# Side-chain swaps in an antibody Fv against a TIR domain-containing protein

The target is a TIR domain-containing protein from Pseudomonadota.

Target sequence: MTVSGASRNSWKVLPLPARREPLNLFLSFSDVDADKLRQGLIPASMDDRWFIFFEDGWLYFHRSWTGACIYAVRLDGSPMGVRVIDSWASRDVDHYNSPGADHDRETVTRLIQSLLRR

Starting Fv, with the heavy chain (HC) and light chain (LC) each numbered sequentially: VH: EVQLVESGGGLVKPGGSLRLSCAASGFSFKKYAMHWVRQTPEKRLEWVATISAEGDTTYFPDSVKGRFTISRDNAKNSLYLQMNSLRAEDTAVYYCARDLEPGDGPTGSVMDVWGQGTTVTVSS VL: DIVMTQTPLSLSVTPGQPASISCKSSQRLVDKDGEIQLNWYLQKPGQSPQLLIYYAKYRASGVPDRFSGSGSGTDFTLKISRVEAEDVGVYYCMQSVQLPHTFGGGTKVEIK

Co-folded model of the target and the binder:
Amino acid sequence: MTVSGASRNSWKVLPLPARREPLNLFLSFSDVDADKLRQGLIPASMDDRWFIFFEDGWLYFHRSWTGACIYAVRLDGSPMGVRVIDSWASRDVDHYNSPGADHDRETVTRLIQSLLRR
Amino acid sequence: EVQLVESGGGLVKPGGSLRLSCAASGFSFKKYAMHWVRQTPEKRLEWVATISAEGDTTYFPDSVKGRFTISRDNAKNSLYLQMNSLRAEDTAVYYCARDLEPGDGPTGSVMDVWGQGTTVTVSS
Amino acid sequence: DIVMTQTPLSLSVTPGQPASISCKSSQRLVDKDGEIQLNWYLQKPGQSPQLLIYYAKYRASGVPDRFSGSGSGTDFTLKISRVEAEDVGVYYCMQSVQLPHTFGGGTKVEIK
Repeated sequence: MTVSGASRNSWKVLPLPARREPLNLFLSFSDVDADKLRQGLIPASMDDRWFIFFEDGWLYFHRSWTGACIYAVRLDGSPMGVRVIDSWASRDVDHYNSPGADHDRETVTRLIQSLLRR
Repeated sequence: EVQLVESGGGLVKPGGSLRLSCAASGFSFKKYAMHWVRQTPEKRLEWVATISAEGDTTYFPDSVKGRFTISRDNAKNSLYLQMNSLRAEDTAVYYCARDLEPGDGPTGSVMDVWGQGTTVTVSS
Repeated sequence: DIVMTQTPLSLSVTPGQPASISCKSSQRLVDKDGEIQLNWYLQKPGQSPQLLIYYAKYRASGVPDRFSGSGSGTDFTLKISRVEAEDVGVYYCMQSVQLPHTFGGGTKVEIK
């Protein structure tokens, strides 16, 4: 069976950061949209900045260049749809210099919307 | 204290060569893309080169491509600019700069730390 | 290449008064991830450039809150709410949305 989505082995990955800040994202999705999210994103080249994959309930957002995980979003499914139940941004300054939590939420939301339009 | 210190500037004749160095301290140099930016006598700023954190990818504007080479030695926390076939229009103060984001690619550059600069004069 | 045009070329300001600097680009500065790749640098007399604002609106570490950036598309503004003596220098905008990265010609701010 051919795997159509991104997995941990699809691109460079570093260990998850020890320092994190909760994002408190409140997002919900249809089952169809959640399936699009779980497919993730494999960079076409190093000019594409994001590698995104789904594993064990979490959607992980890695910088493609370094392999560092910058954001993570946990999805929870029910008969009524899928919602975000946990989220965080890295605070590991060796790999990410955040402009602040508002920018982090904005960026994660933009990346999610981009995945849904594919 | 995060610091960048350039050296190697001087007077050189057209067609000559110079090698600039940039010594980095106070941060994990190997994790950051690095840049060279020059400032002309007219005070215009011009981007000159970028090198990835690992040193395997480099970028140049057409004005210096083929004449300039950027390199780094992560064990020595040092950045270099080899300038060949120098022209009068290469006369400038040359700054090295650190990218704000560790390991960023060719676009999205934000230069948060700059050195003091080293002066290159290309004149007969 | 993206042309960056700054106005005015120079600005004389009474201390404590506001200042506003315009930067216009020949192309939009939004990258494929939706981030505005417009940065502002200040070069004080006798010093190297220093980062003030990145992504059009975020202040770099240590930059006082009297500095603010705004704009979208091709039109960007740097504002200083109350100019102080240490704000004297040349202000440059820079785009990093595509290669080659390009700078504006600079705006000199002086105290009168």

Every structure and outcome here comes from computational prediction, with nothing measured in an experiment.

## 1. HC p.Ser52Asp / LC p.Tyr58Trp

Predicted affinity is essentially unchanged by this pair, so the starting design remains the reference, the best design so far. HC Asp52 loosens the serine's contact with target Trp65. LC Trp58 keeps target His103 but trades Pro99 for Asp102. Elsewhere, one salt bridge forms and another breaks, so gains and losses may cancel.

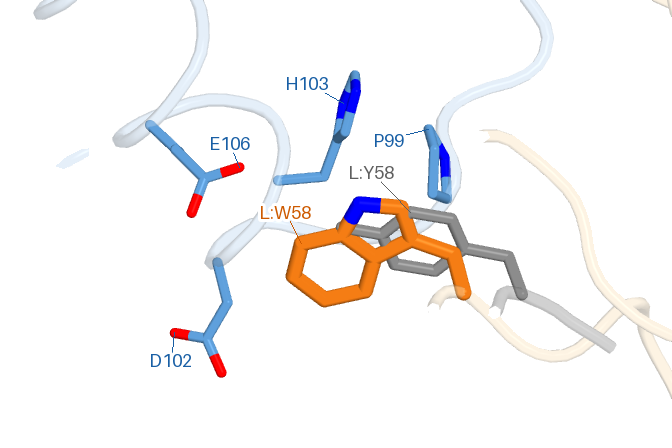
LC p.Tyr58Trp, with the old side chain gray, the new one orange, and target Pro99, Asp102, His103 and Glu106 blue. The close-ups each come from a single predicted structure, whose polar contacts are dashed; the discussion ignores those that don't recur across predictions.

## 2. LC p.Glu35Tyr / LC p.Tyr58Thr

These swaps are predicted to diminish binding sharply. In the reference, LC Glu35 forms a salt bridge with target Arg110 and a hydrogen bond with His103, while LC Tyr58 rests against target Pro99 and His103. The variant cannot be placed reliably on the target. Losing the charge, the ring or both could be responsible.

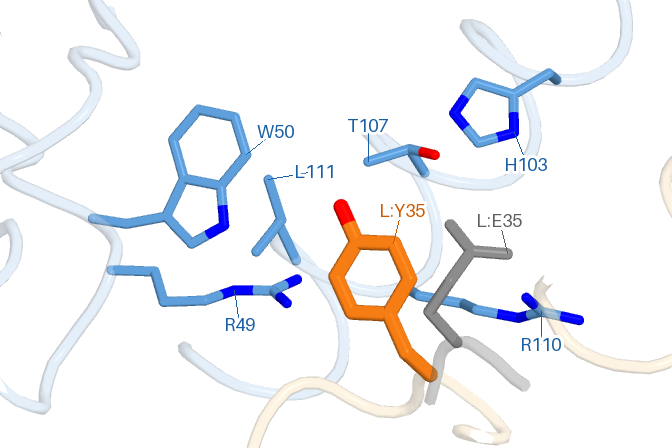
LC p.Glu35Tyr near target His103, Thr107 and Arg110.

## 3. HC p.Gly103Met / LC p.Gly34Trp

Predicted affinity falls steeply when both glycines are replaced. HC Gly103 only grazes target Trp65 and Thr66, as LC Gly34 does target Arg110. No dependable arrangement emerges for the variant. Glycine permits tight turns, so these sparse contacts may conceal a role in loop shape.

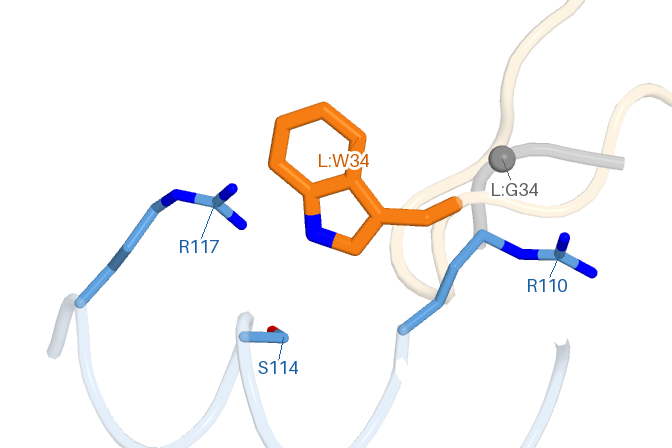
LC p.Gly34Trp near target Arg110, Ser114 and Arg117.

## 4. HC p.Leu100Thr

This swap alone is predicted to diminish binding greatly. HC Leu100 lies against target Asn97 and hydrogen-bonds to it through the binder's backbone. Threonine is shorter and branches nearer the backbone, which could disturb both interactions, although the variant's placement is too uncertain to tell.

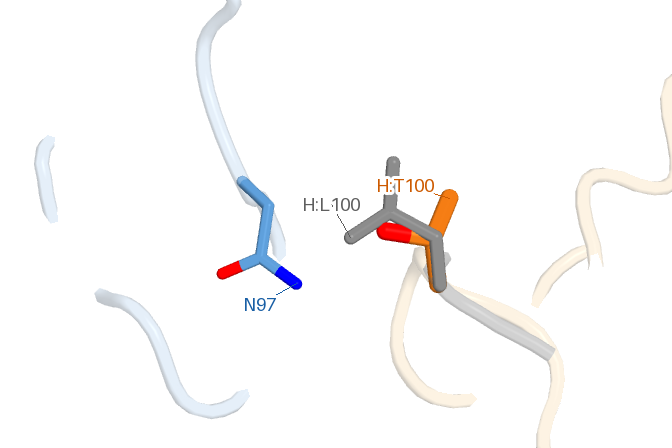
HC p.Leu100Thr beside target Asn97.

## 5. LC p.Tyr55Lys / LC p.Tyr58Phe

With these swaps, predicted affinity falls. Both tyrosines touch target Pro99, and LC Tyr58 also meets target His103. Aromatic faces suit proline's ring, so lysine may be a poor substitute. However, the hydroxyl at LC 58 disappears too, and the new contacts are unresolved.

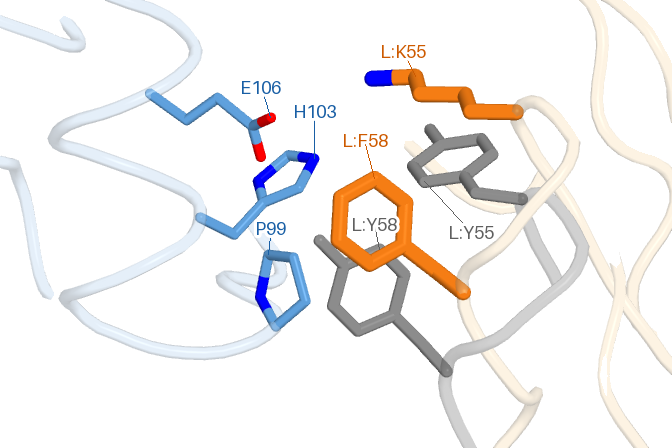
LC p.Tyr55Lys / LC p.Tyr58Phe with target Pro99, His103 and Glu106.

## 6. HC p.Glu101Tyr

Tyrosine here brings a large fall in predicted affinity. HC Glu101 hydrogen-bonds to the backbone of target Asn97. A bulky ring probably cannot reproduce that geometry, though there is no trustworthy model of the variant complex to confirm it.

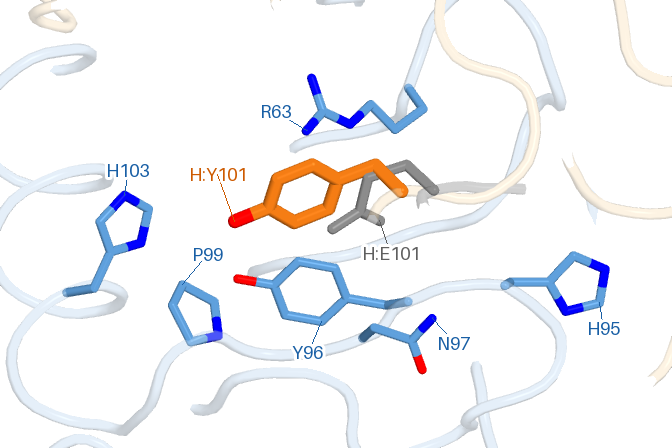
HC p.Glu101Tyr near target Arg63, Tyr96 and Asn97.

## 7. HC p.Thr57Tyr

This swap is predicted to boost binding, and the variant becomes the reference. HC Thr57 scarcely reaches target Trp65, whereas tyrosine lies against both Trp65 and Met46. The larger ring plausibly helps by covering these hydrophobic side chains. The gain comes despite a lost salt bridge between HC Glu54 and target Lys12.

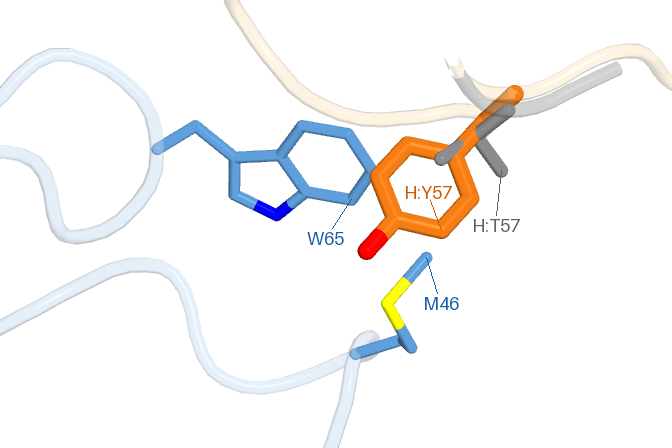
HC p.Thr57Tyr beside target Met46 and Trp65.

## 8. LC p.Asp31Tyr

Predicted affinity falls with this tyrosine. In the current reference, LC Asp31 forms a salt bridge with target Arg49. Tyrosine instead leans on that arginine and hydrogen-bonds to the target backbone at Asp47 and Arg49, while HC Thr107 loses its hydrogen bonds to target Arg49. The new contacts apparently do not repay the lost charge pairing and the disturbance to a neighbour.

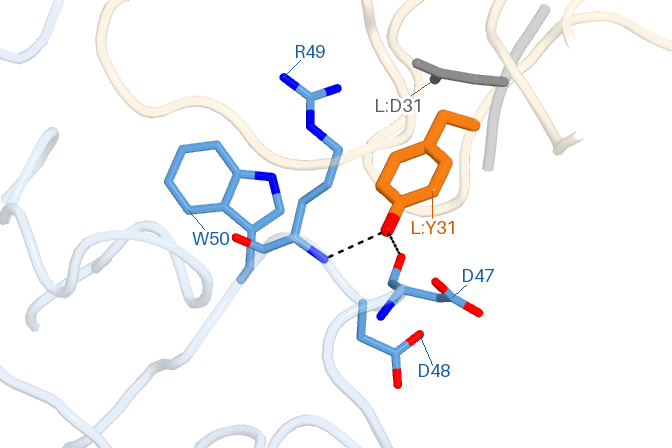
LC p.Asp31Tyr with target Asp47, Asp48, Arg49 and Trp50.

## 9. HC p.Pro102Gln / HC p.Gly105Asp

Together, these swaps are predicted to diminish binding severely. HC Pro102 sits against target Asp94 and His95, and HC Gly105 brushes target Trp65. The variant has no well-defined position on the target. Proline and glycine both shape loops, so either replacement could distort this one, CDR-H3.

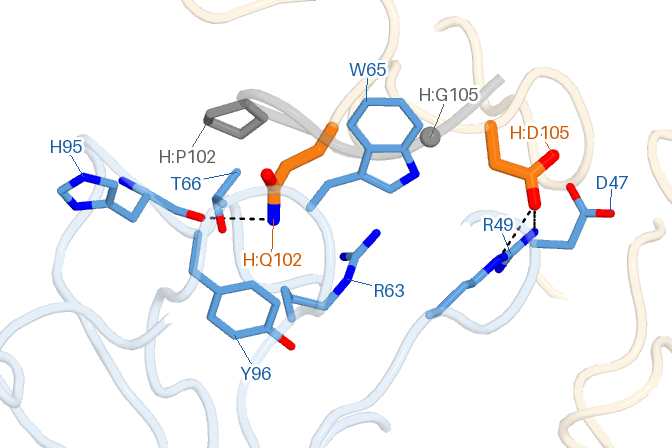
HC p.Pro102Gln / HC p.Gly105Asp near target Arg49, Trp65 and His95.

## 10. HC p.Gly105Gln / HC p.Thr107His

Predicted affinity rises, and both swaps enter the reference. HC Gln105 reaches where glycine cannot, lying against target Trp65 and hydrogen-bonding to the backbone of target Met46. HC His107 gives up threonine's hydrogen bonds to target Arg49. The new contacts may outweigh that loss, but neither swap is tested alone.

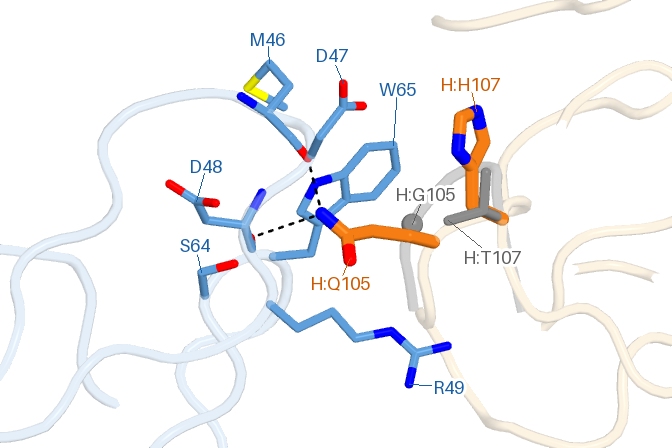
HC p.Gly105Gln / HC p.Thr107His with target Met46, Arg49 and Trp65.

## 11. HC p.Ser28Lys / HC p.Glu101Gln

This pair is predicted to boost binding and is carried forward. HC Ser28 has no stable target contact, but the longer, positive lysine forms a salt bridge with target Asp94. HC Glu101 is only loosely engaged in this reference, whereas glutamine nestles against target Tyr96 and Asn97 and bonds to the latter's backbone. Its amide keeps glutamate's reach and can donate as well as accept hydrogen bonds. Either swap may contribute.

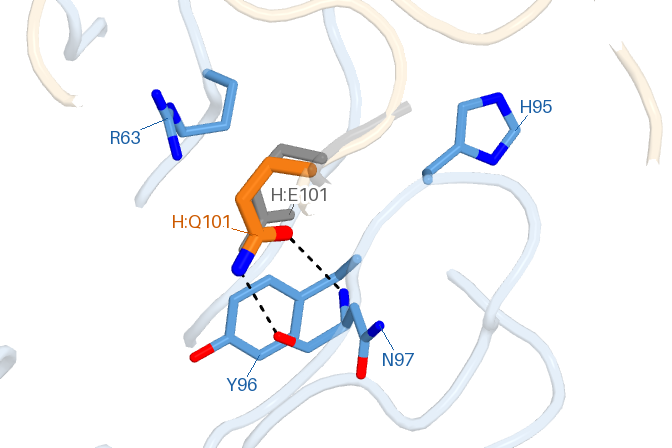
HC p.Glu101Gln with target Arg63, His95, Tyr96 and Asn97.

## 12. LC p.Glu35Lys

Reversing this charge makes predicted affinity fall sharply. LC Glu35 pairs with target Arg110 and hydrogen-bonds to target His103. The variant's placement is unreliable, but lysine would be expected to repel the arginine. Together with variant 2, this single swap suggests that the site favors an acid.

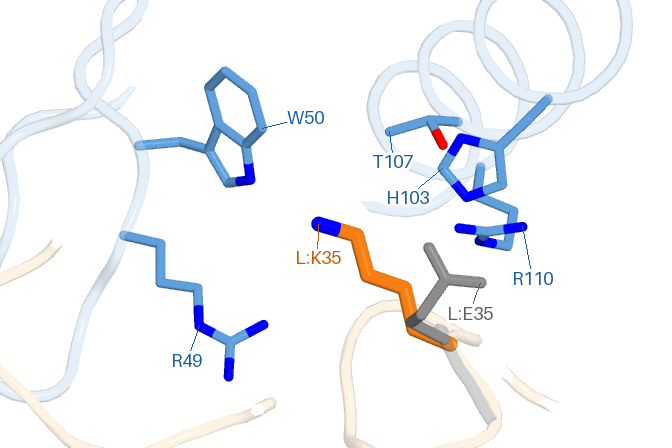
LC p.Glu35Lys, overlaid on the reference's pose, near target His103, Thr107 and Arg110.

## 13. HC p.Gly103Tyr / LC p.Tyr54Asp

These swaps are predicted to diminish binding. HC Tyr103 gains contact with target Thr66 and His95, but LC Asp54 loses the framework tyrosine's hold on target Pro99. Packing also lapses between HC Leu100 and target Asn97, and between HC Lys28 and target Asp94. Uncovering the proline or shifting CDR-H3 may cost more than the new ring supplies.

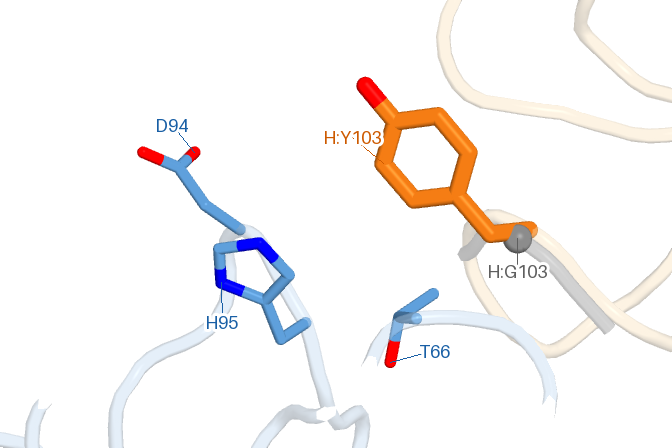
HC p.Gly103Tyr near target Thr66, Asp94 and His95.

## 14. HC p.Gly108Arg / LC p.Tyr58Glu

Predicted affinity rises with this pair, which joins the reference. HC Arg108 lies against target Arg49, which glycine hardly reaches. LC Glu58 keeps contact with target Pro99 and His103, and its hydrogen bond goes to His103 where tyrosine's goes to Glu106.

Both new residues sit near like charges, target Arg49 and Glu106 respectively, so their own charge pairing does not explain the result. The benefit may be indirect: HC Asp104 gains a salt bridge to target Arg49 as LC Asp33 loses one, while HC Gln105 and HC Pro106 re-engage target Met46 and Trp65.

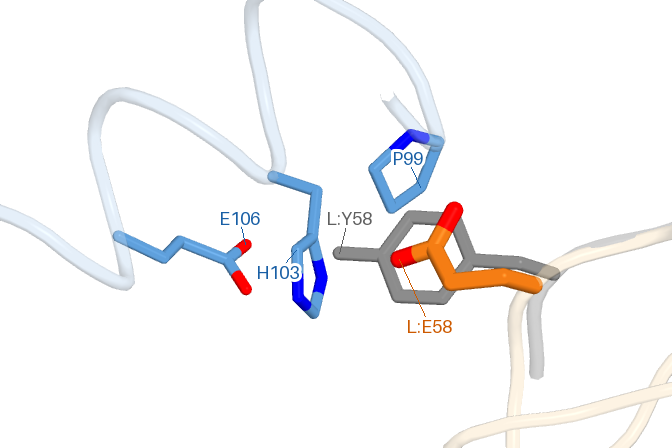
LC p.Tyr58Glu with target Pro99, His103 and Glu106.

## 15. HC p.Gln101Leu / HC p.Gly103Arg

A steep fall in predicted affinity follows these swaps. HC Leu101 loses glutamine's contacts with target Tyr96 and Asn97, including a hydrogen bond its side chain cannot make. HC Arg103, like glycine, only skims target Trp65 and Thr66. The missing polar group is a plausible cause, but added bulk at HC 103 could also matter.

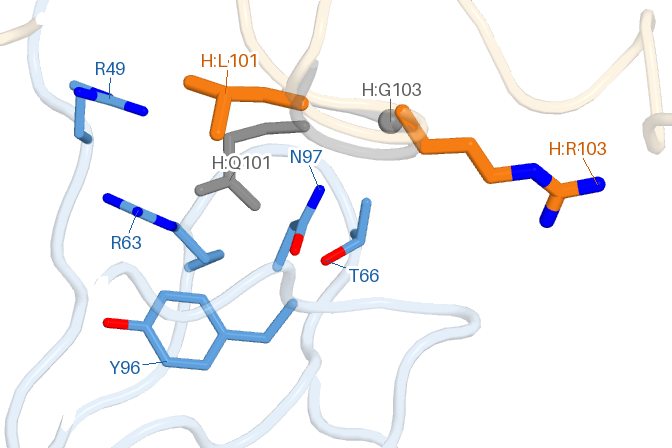
HC p.Gln101Leu / HC p.Gly103Arg near target Thr66, Tyr96 and Asn97.

## 16. HC p.Asp104Trp / HC p.Gln105Met

This more hydrophobic pair is predicted to diminish binding. HC Asp104 bridges target Arg49 and Arg63, whereas tryptophan merely grazes target Trp65. HC Met105 still touches target Arg49 but loses Trp65 and the hydrogen bonds to the target backbone at Met46 and Asp48. Hydrophobic bulk seems a poor replacement for this polar network.

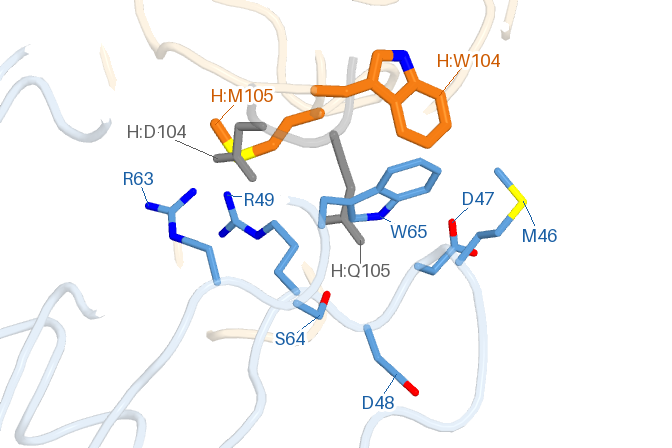
HC p.Asp104Trp / HC p.Gln105Met with target Met46, Arg49, Arg63 and Trp65.

## 17. HC p.Gln105Tyr / HC p.Arg108Asn

Predicted affinity holds about level, and these swaps are not kept. HC Tyr105 retains target Arg49 and Trp65, and exchanges glutamine's hydrogen bonds for one to target Asp47. HC Asn108 largely withdraws from target Arg49, which gains salt bridges with LC Asp31 and LC Asp33. This looks like a comparable way of engaging the same patch.

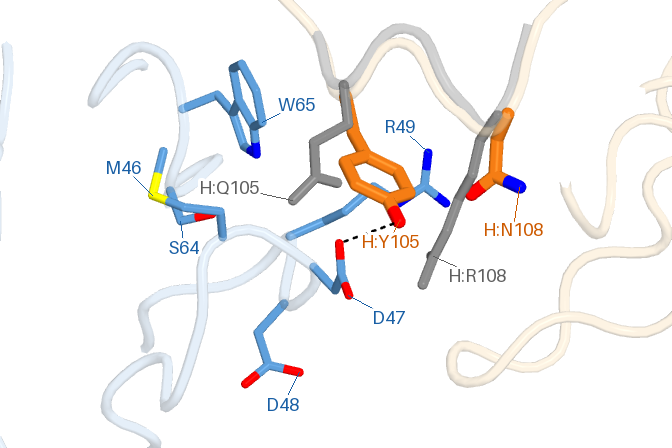
HC p.Gln105Tyr / HC p.Arg108Asn with target Asp47, Arg49 and Trp65.

## The final design and what the target favors

Variant 14 is the best overall, with predicted affinity far above that of the start. It carries HC p.Ser28Lys / HC p.Thr57Tyr / HC p.Glu101Gln / HC p.Gly105Gln / HC p.Thr107His / HC p.Gly108Arg / LC p.Tyr58Glu.

Final sequence: VH: EVQLVESGGGLVKPGGSLRLSCAASGFKFKKYAMHWVRQTPEKRLEWVATISAEGDYTYFPDSVKGRFTISRDNAKNSLYLQMNSLRAEDTAVYYCARDLQPGDQPHRSVMDVWGQGTTVTVSS VL: DIVMTQTPLSLSVTPGQPASISCKSSQRLVDKDGEIQLNWYLQKPGQSPQLLIYYAKERASGVPDRFSGSGSGTDFTLKISRVEAEDVGVYYCMQSVQLPHTFGGGTKVEIK

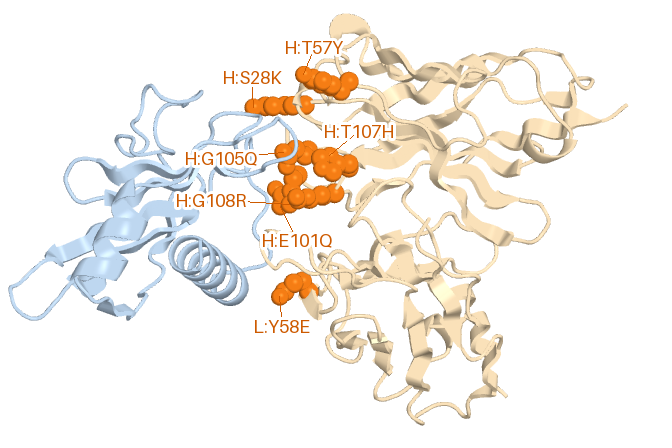
The whole final complex, with the target pale blue, the binder pale orange and side chains that differ from the start as orange spheres.

The clearest preferences come from single swaps. The predictions favor tyrosine at HC 57 against target Trp65, leucine at HC 100 against target Asn97, and glutamate at LC 35 facing target His103 and Arg110. They also prefer aspartate to tyrosine at LC 31, and a slender polar side chain to a ring at HC 101.

Paired swaps give less certain support for lysine at HC 28 near target Asp94, glutamine at HC 101, and an acid at HC 104 for target Arg49 and Arg63. HC 105 appears to suit a residue that both packs and hydrogen-bonds, such as glutamine or tyrosine. Tyrosines at LC 54 and LC 55 cover target Pro99, while LC 58 and HC 108 seem more tolerant.

The predictions argue against a positive charge at LC 35 and against trading CDR-H3's polar contacts for hydrophobic bulk. They also favor leaving HC Pro102, HC Gly103 and LC Gly34 alone: every variant that replaces one fares worse, although always alongside a second swap.